Student: The target is a universal stress protein family protein.

Its sequence is: MKKNVLIPTDFTIESLNVVKFLLQNRPNDCRYNIILLHGAQAPDTITELLFFSKSKMLASLSNRSFEEACGVIKNKYASGIASMRTDLFSGYTQAAFNNYLLANRIEEIYIPNSYHLHAKNPKSIDLLPFITKCKQPVNKIEWKTEALLPEKGSLAEIFYNGVVAN

The starting minibinder is: SKKEKRQKRLDENMAEVIEVVASNLSLEEKVKRLEKIHKEAFAQHQEEYDKDQEEVHNASSFFILVLNLIDALKKMIKKAKQ

Computed backbone of the complex, before any changes:
């Protein structure tokens, strides 16, 4: 059975802990189509909107460490992943966000409970206001910080097998 | 191929959007036309998804673009009525 899920990202390795939790707690016979979604401010003029490039914006926001970490996850959890990709949401309204969820047949959304996603780019926007008002189930994920955990943001963090606290 | 057919339809829809935006229509008529394009294209997208169970990722960028164009035009209409 394939299930379409949405997980917000700020292109940090820490944001991928939600993905690791999902895959570590995967029900038997379930495979995920995962969208790692980043929010970005779209241009506000007609001409600029017509020339807006999602792929150029994604490329400018991502980084090598994040892409390598995604590769490690795809390899380690291959049996649970039908697909995993990053995408950009550049809409202005809740209606546009709801349309995005329907167009991609998103069934469930997973967000960090205590980790605040960092909008390091001034054009990034916080997706949480849109997520809290949508109809899809939203699952809040918590993981414990252990004394022996790798430094946050390092590639080594991807090998950590955290335990969800609730 | 199915992929080529979907891309052709997306290109046709995008050409229609550009034609509406570049036209001499009133701002209100542009909004009306774009809303119709979005509604029809979205309904077709949902039908194709149900038939093929194949995910069509490129279409969601098109829908967000059209909704953003509609929003931008509505803001222009509001400003013109000040």
């Amino acid at each position: 059975m394939k299930k379409n899920v949405l997980i917000p990202t700020d292109f940090t390795i820490e944001s991928l802990n939600v993905v690791k939790f999902l895959l570590q707690n995967r029900p038997n016979d379930c495979r995920y189509n995962i969208i790692l979604l980043h929010g970005a401010q779209a241009p506000d003029t007609i001409t600029e909107l017509l020339f807006f490039s999602k792929s150029k914006m994604l490329a400018s926001l991502s980084n090598r460490s994040f892409e390598e970490a995604c590769g490690v996850i795809k390899n380690k959890y291959a049996s649970g992943i039908a697909s995993m990709r990053t995408d950009l949401f550049s809409g202005y309204t809740q209606a546009a966000f709801n349309n995005y969820l329907l167009a991609n047949r998103i069934e469930e959304i997973y967000i960090p409970n205590s980790y605040h996603l960092h909008a390091k780019n001034p054009k990034s926007i916080d997706l949480l206001p849109f997520i809290t008002k949508c109809k899809q189930p939203v699952n809040k994920i918590e993981w414990k910080t252990e004394a022996l955990l790798p430094e946050k943001g390092s590639l080594a963090e991807i090998f950590y097998n955290g335990v969800v606290a609730n | 191929s199915k992929k080529e057919k979907r891309q052709k339809r997306l290109d046709e829809n995008m050409a229609e959007v550009i034609e509406v935006v570049a036209s001499n229509l009133s701002l209100e008529e542009k909004v009306k036309r774009l809303e119709k394009i979005h509604k029809e294209a979205f309904a077709q997208h949902q039908e194709e998804y149900d038939k093929d169970q194949e995910e069509v990722h490129n279409a969601s960028s098109f829908f967000i673009l059209v909704l953003n164009l509609i929003d931008a035009l509505k803001k222009m209409i509001k400003k013109a009525k000040q």

Tutor: All structures and binding changes here are a computational model's predictions, not experimental observations.

Student: The first candidate changes binder Phe42 to Ile. How does it fare?

Tutor: It is predicted to be strongly deleterious. Phe42, in the binder's second helix, rests against target Asn99, Leu102 and Ala103. With isoleucine, the model finds no reliable way to place the binder. Both side chains are hydrophobic, so the reach and flat shape of the ring probably matter. The starting design remains the current lead.

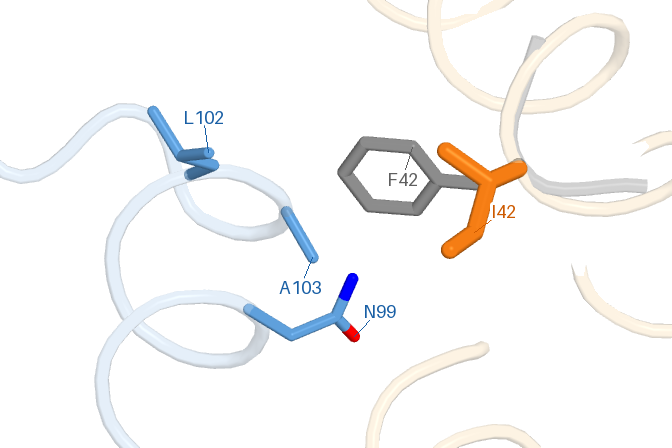
Phe42 to Ile, overlaid on the earlier pose, with the old side chain gray, the new one orange, and target Asn99, Leu102 and Ala103 blue. These views use one predicted model apiece and draw its polar contacts as dashes; the discussion ignores those that don't recur across predictions.

Student: What about Ala72 to Val?

Tutor: The calculation favors it. Alanine at this position in the third helix only grazes target Asp44, Ile46 and Leu49. Valine packs against them and also reaches Thr45 and Tyr92, so its extra methyl groups seem to fill an empty space. Elsewhere, hydrogen bonds appear from binder Gln46 to target Arg105 and from binder Ser60 to target Asn104. This candidate becomes the current lead, and Val72 carries forward.

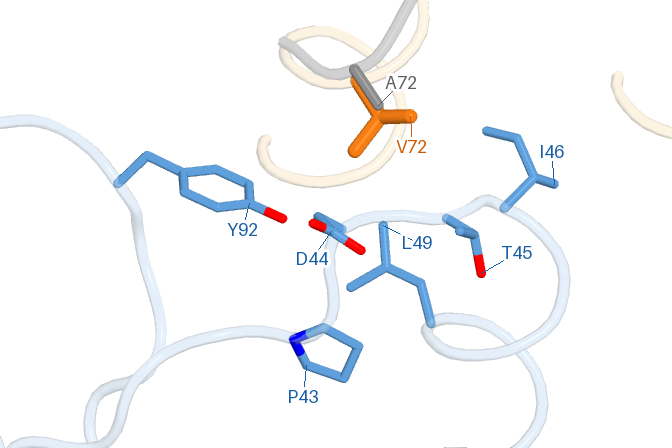
Ala72 to Val, with target Pro43, Asp44, Thr45, Ile46, Leu49 and Tyr92.

Student: And if His45 changes to Arg?

Tutor: That candidate is less likely to bind, by the model. His45, in the second helix, lies against target Ala103 and hydrogen bonds to its backbone. Arginine keeps a backbone hydrogen bond with target Arg105, but loses the Ala103 contacts and the packing against Arg105. The bond from binder Gln46 to Arg105 goes too. A long, positive side chain may be a poor fit so near another arginine. His45 stays.

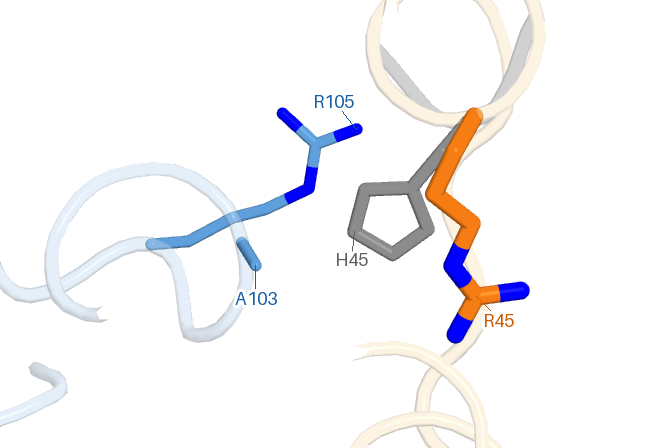
His45 to Arg, beside target Ala103 and Arg105.

Student: How does Phe63 to Val compare with the current lead?

Tutor: It is disfavored by the calculation. Phe63 extends from the third helix to target Ala103, whereas valine only brushes Ala103 and Asn99, presumably because it is too short. A new contact between binder Val21 and target Ile46 does not appear to compensate, and the change is dropped.

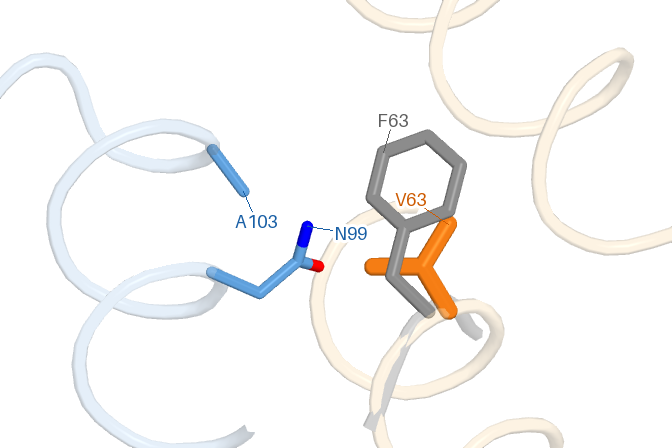
Phe63 to Val, with target Asn99 and Ala103.

Student: What happens with Phe42 to Tyr?

Tutor: This change is predicted to be very damaging. Tyrosine still meets target Asn99 and Ala103, and adds a hydrogen bond to the Ala103 backbone. However, it loses target Leu102, and binder Leu73 parts from target Ile46. Accommodating the hydroxyl may shift the binder, though these modest contact differences do not fully explain so large a penalty. Phe42 is kept.

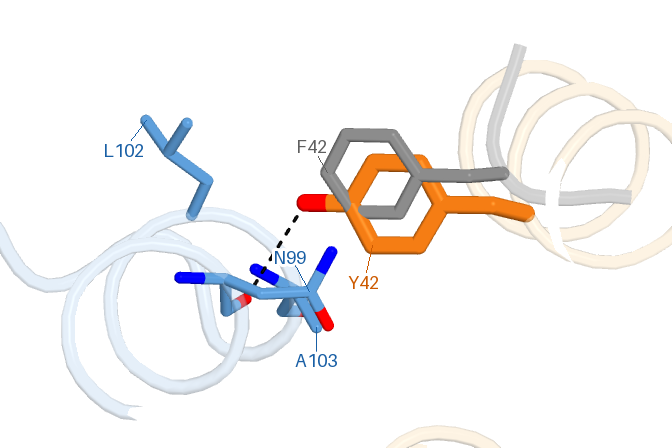
Phe42 to Tyr, next to target Asn99, Leu102 and Ala103.

Student: Next is Leu69 to Lys. What is the prediction?

Tutor: By the model, binding becomes much less likely. Leu69, in the third helix, sits against a hydrophobic patch formed by target Ile46, Leu49 and Leu50. The lysine candidate has no dependable bound arrangement. A likely reason is the cost of taking a charged group out of water and placing it among side chains that cannot pair with it. The current lead stands.

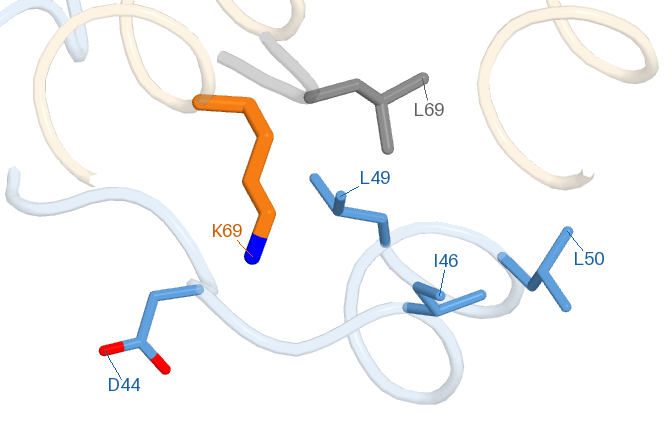
Leu69 to Lys, with target Asp44, Ile46, Leu49 and Leu50.

Student: And Phe42 to Gln?

Tutor: The calculation strongly disfavors it, so it is set aside. The ring's packing against target Asn99, Leu102 and Ala103 gives way to an uncertain placement of the whole binder. Glutamine has reasonable length, but its flexible, polar side chain is probably a poor substitute for a broad nonpolar surface.

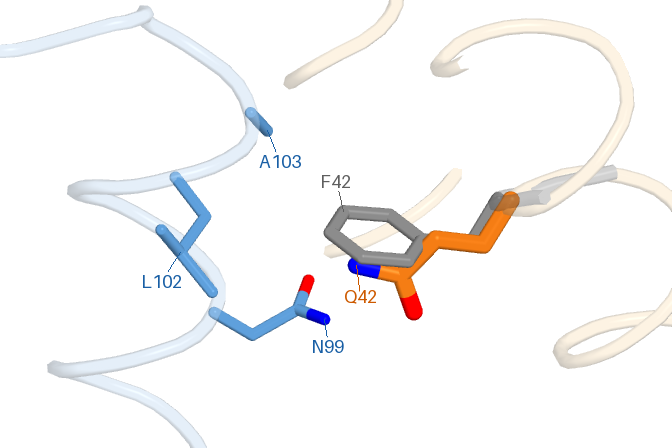
Phe42 to Gln, superimposed on the earlier pose, with target Asn99, Leu102 and Ala103.

Student: What does Asn68 to Trp do?

Tutor: It is predicted to be highly deleterious. Asn68, in the third helix, fits against target Leu49 and Tyr92 while hydrogen bonding to the backbone of Ser90. With tryptophan, the model cannot settle on a complex. The bulky ring probably crowds this site and cannot reproduce the amide's bond. Asn68 remains.

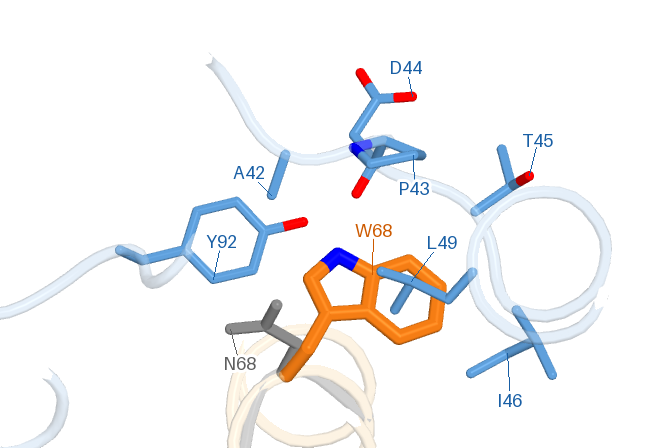
Asn68 to Trp, overlaid on the earlier pose, with target residues including Pro43, Ile46, Leu49 and Tyr92.

Student: How about Phe42 to Val?

Tutor: This candidate is far less likely to bind, by the model, and is not kept. No trustworthy pose emerges, and valine is presumably too small to span target Asn99, Leu102 and Ala103 as phenylalanine does. Together with isoleucine, glutamine and tyrosine, it suggests that the site prefers an aromatic ring without a polar tip.

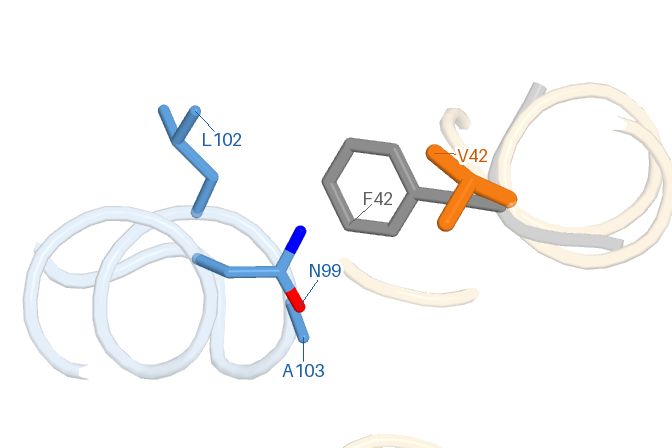
Phe42 to Val, placed on the earlier pose, beside target Asn99, Leu102 and Ala103.

Student: What is the outcome for Asp71 to Tyr?

Tutor: It is predicted to be beneficial. Asp71, in the third helix, contacts target Tyr92. Tyrosine keeps that contact and extends to Thr93, although binder Gln46 loses its hydrogen bond to target Arg105. A large, uncharged ring plausibly covers this target loop better than a short carboxylate does. The current lead now carries both Tyr71 and Val72.

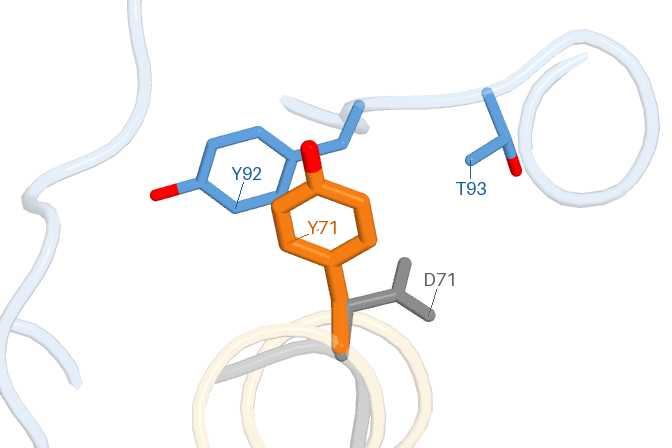
Asp71 to Tyr, with target Tyr92 and Thr93.

Student: On that background, what about Met76 to Val?

Tutor: The change is predicted to be neutral. Met76, further along the third helix, only skims target Ile46, and valine has no persistent contact with the target. There seems to be little to lose at this edge of the interface. The current lead keeps Met76.

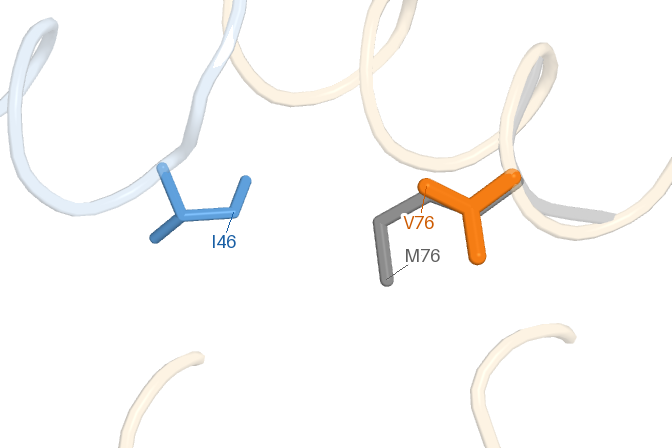
Met76 to Val, with target Ile46.

Student: And Ile64 to Thr?

Tutor: It is predicted to be tolerated, with no clear gain. Ile64, in the third helix, leans on target Tyr100, while the smaller, more polar threonine makes only glancing contact with Ser90, Gly91 and Tyr100. That suggests the isoleucine's packing contributes little. The change is not carried forward.

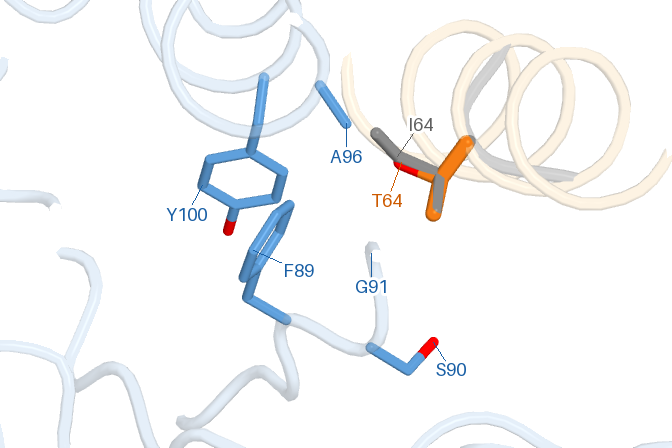
Ile64 to Thr, among target Phe89, Ser90, Gly91, Ala96 and Tyr100.

Student: How does Gln53 to Glu fare?

Tutor: The calculation disfavors it. Gln53, early in the third helix, touches target Asn33, but glutamate holds no lasting contact. Its neighbors rearrange too. Binder His45 and Glu48 lose backbone hydrogen bonds with target Arg105 while binder Gln46 gains one, and binder Tyr49 bonds to target Asn4 and packs against Asn104. The added charge may unsettle this already acidic stretch of the binder, though the contacts point to no single cause. Gln53 stays.

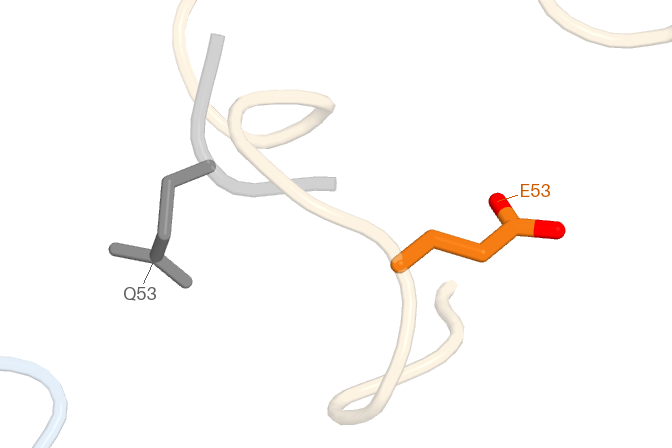
Gln53 to Glu, with the old binder overlaid on the new pose and no target residue near enough to draw.

Student: What about His57 to Leu?

Tutor: That candidate is about as likely to bind as the current lead, by the model. His57, in the third helix, both packs against target Arg85 and hydrogen bonds to it. Leucine gives up the bond but touches target Ile35, Arg85 and Asp87, so wider packing may offset the loss. His57 is retained.

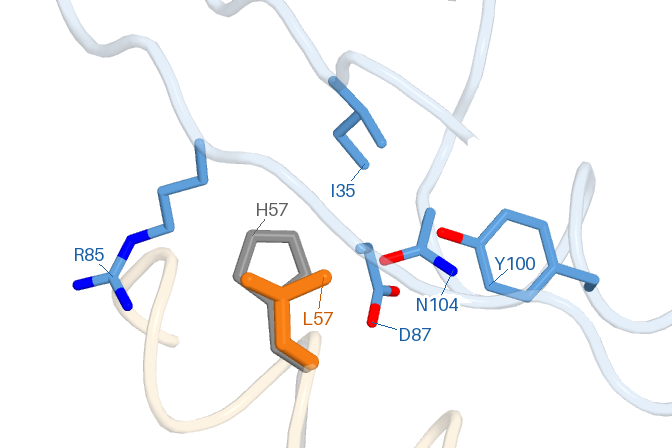
His57 to Leu, with target Ile35, Arg85, Asp87, Tyr100 and Asn104.

Student: And His45 to Leu?

Tutor: It is predicted to be severely damaging. In the current lead, His45 hydrogen bonds to the backbone of target Ala103 and to Arg105. Leucine preserves only the packing against Ala103. Farther away, binder Leu69 loses target Leu50, and binder Val72 loses target Ile46. Since arginine is also disfavored here, the position seems to need histidine's particular hydrogen bonding geometry. The current lead is unchanged.

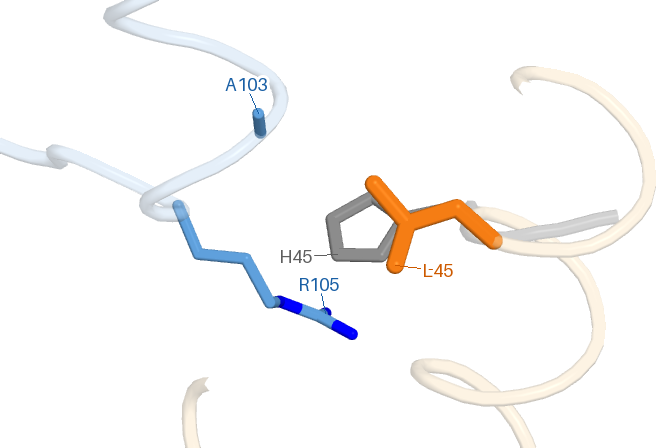
His45 to Leu, beside target Ala103 and Arg105.

Student: What does the model make of Asn68 to Ile?

Tutor: The change is heavily disfavored by the calculation, which yields no convincing complex. Isoleucine is close to asparagine in size, but it branches near the backbone and has no amide to bond with target Ser90. Along with the tryptophan result, this suggests that hydrophobic bulk beside target Leu49 and Tyr92 cannot replace that polar fit. Asn68 is kept.

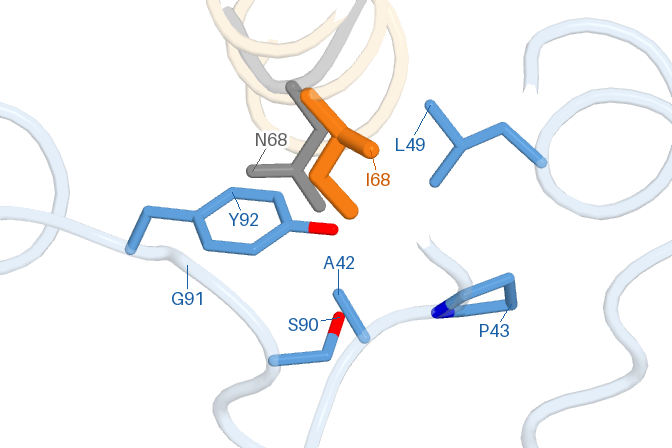
Asn68 to Ile, superimposed on the earlier pose, with target Ala42, Pro43, Leu49, Ser90, Gly91 and Tyr92.

Student: How about Ile64 to Glu?

Tutor: The predicted effect is neutral. In place of isoleucine's contact with target Tyr100, glutamate forms a salt bridge with Lys54, packs against Phe89 and Ser90, and hydrogen bonds to Ser90's backbone and side chain. Meanwhile, binder Ser61 loses its bond to target Lys54. That loss and the cost of partly burying a charge may cancel the gains. Ile64 stays.

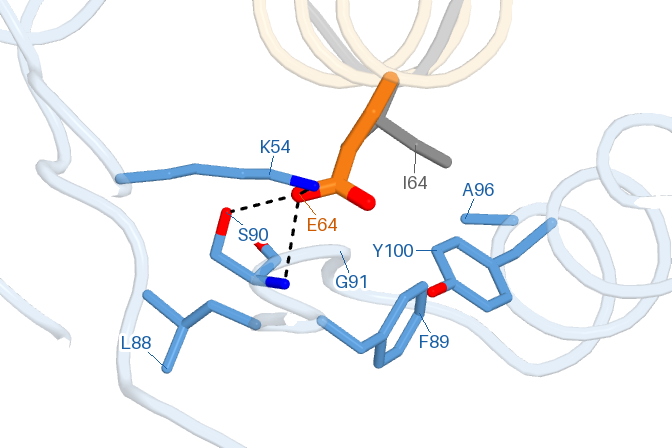
Ile64 to Glu, with target residues including Lys54, Phe89, Ser90 and Tyr100.

Student: And Ser60 to Ala?

Tutor: The calculation neither favors nor disfavors it. Ser60, in the third helix, hydrogen bonds to target Asn104, whereas alanine rests against Ala103. Trading a small polar contact for a small nonpolar one appears to come out even, and the current lead keeps Ser60.

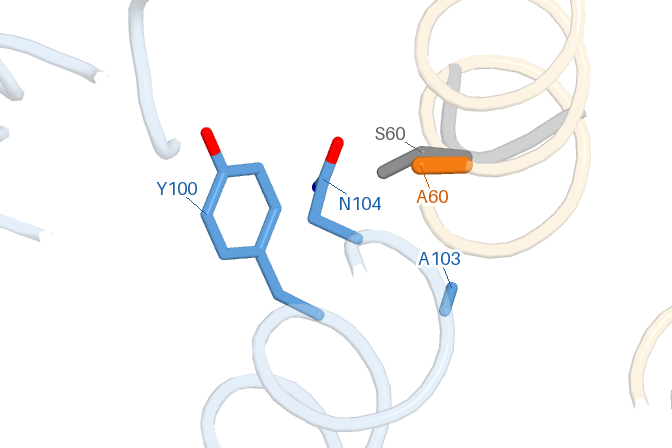
Ser60 to Ala, with target Tyr100, Ala103 and Asn104.

Student: Which candidate is best overall?

Tutor: The one combining Ala72 to Val with Asp71 to Tyr. By the model, it is far more likely to bind than the starting design, and its interface is predicted with confidence.

Its sequence is: SKKEKRQKRLDENMAEVIEVVASNLSLEEKVKRLEKIHKEAFAQHQEEYDKDQEEVHNASSFFILVLNLIYVLKKMIKKAKQ

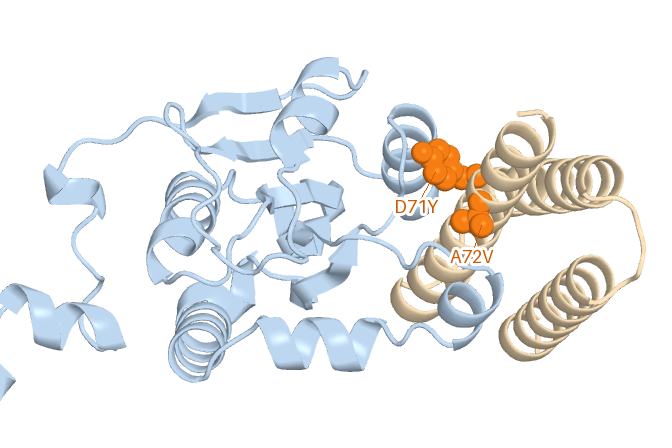
The whole final complex, with the target pale blue, the binder pale orange, and the changed side chains Tyr71 and Val72 as orange spheres.

Student: So what does this target want from a binder?

Tutor: The predictions favor a close fit in two regions. Around target Asn99 through Arg105, they favor phenylalanine at binder position 42, a hydrogen bonding histidine at 45, and phenylalanine over the smaller valine at 63. Around target Ile46, Leu49, Leu50 and the loop bearing Tyr92, they favor leucine at binder position 69, valine at 72 and tyrosine at 71, with asparagine at 68 to bond to the target backbone.

Binder positions 57, 60, 64 and 76 tolerate the substitutions tried, and added contacts there need not improve predicted binding. The changes to avoid, by the model, are a positive charge at 69, a negative one at 53, hydrophobic replacements for His45 or Asn68, arginine at 45, and replacing Phe42, even with something as similar as tyrosine.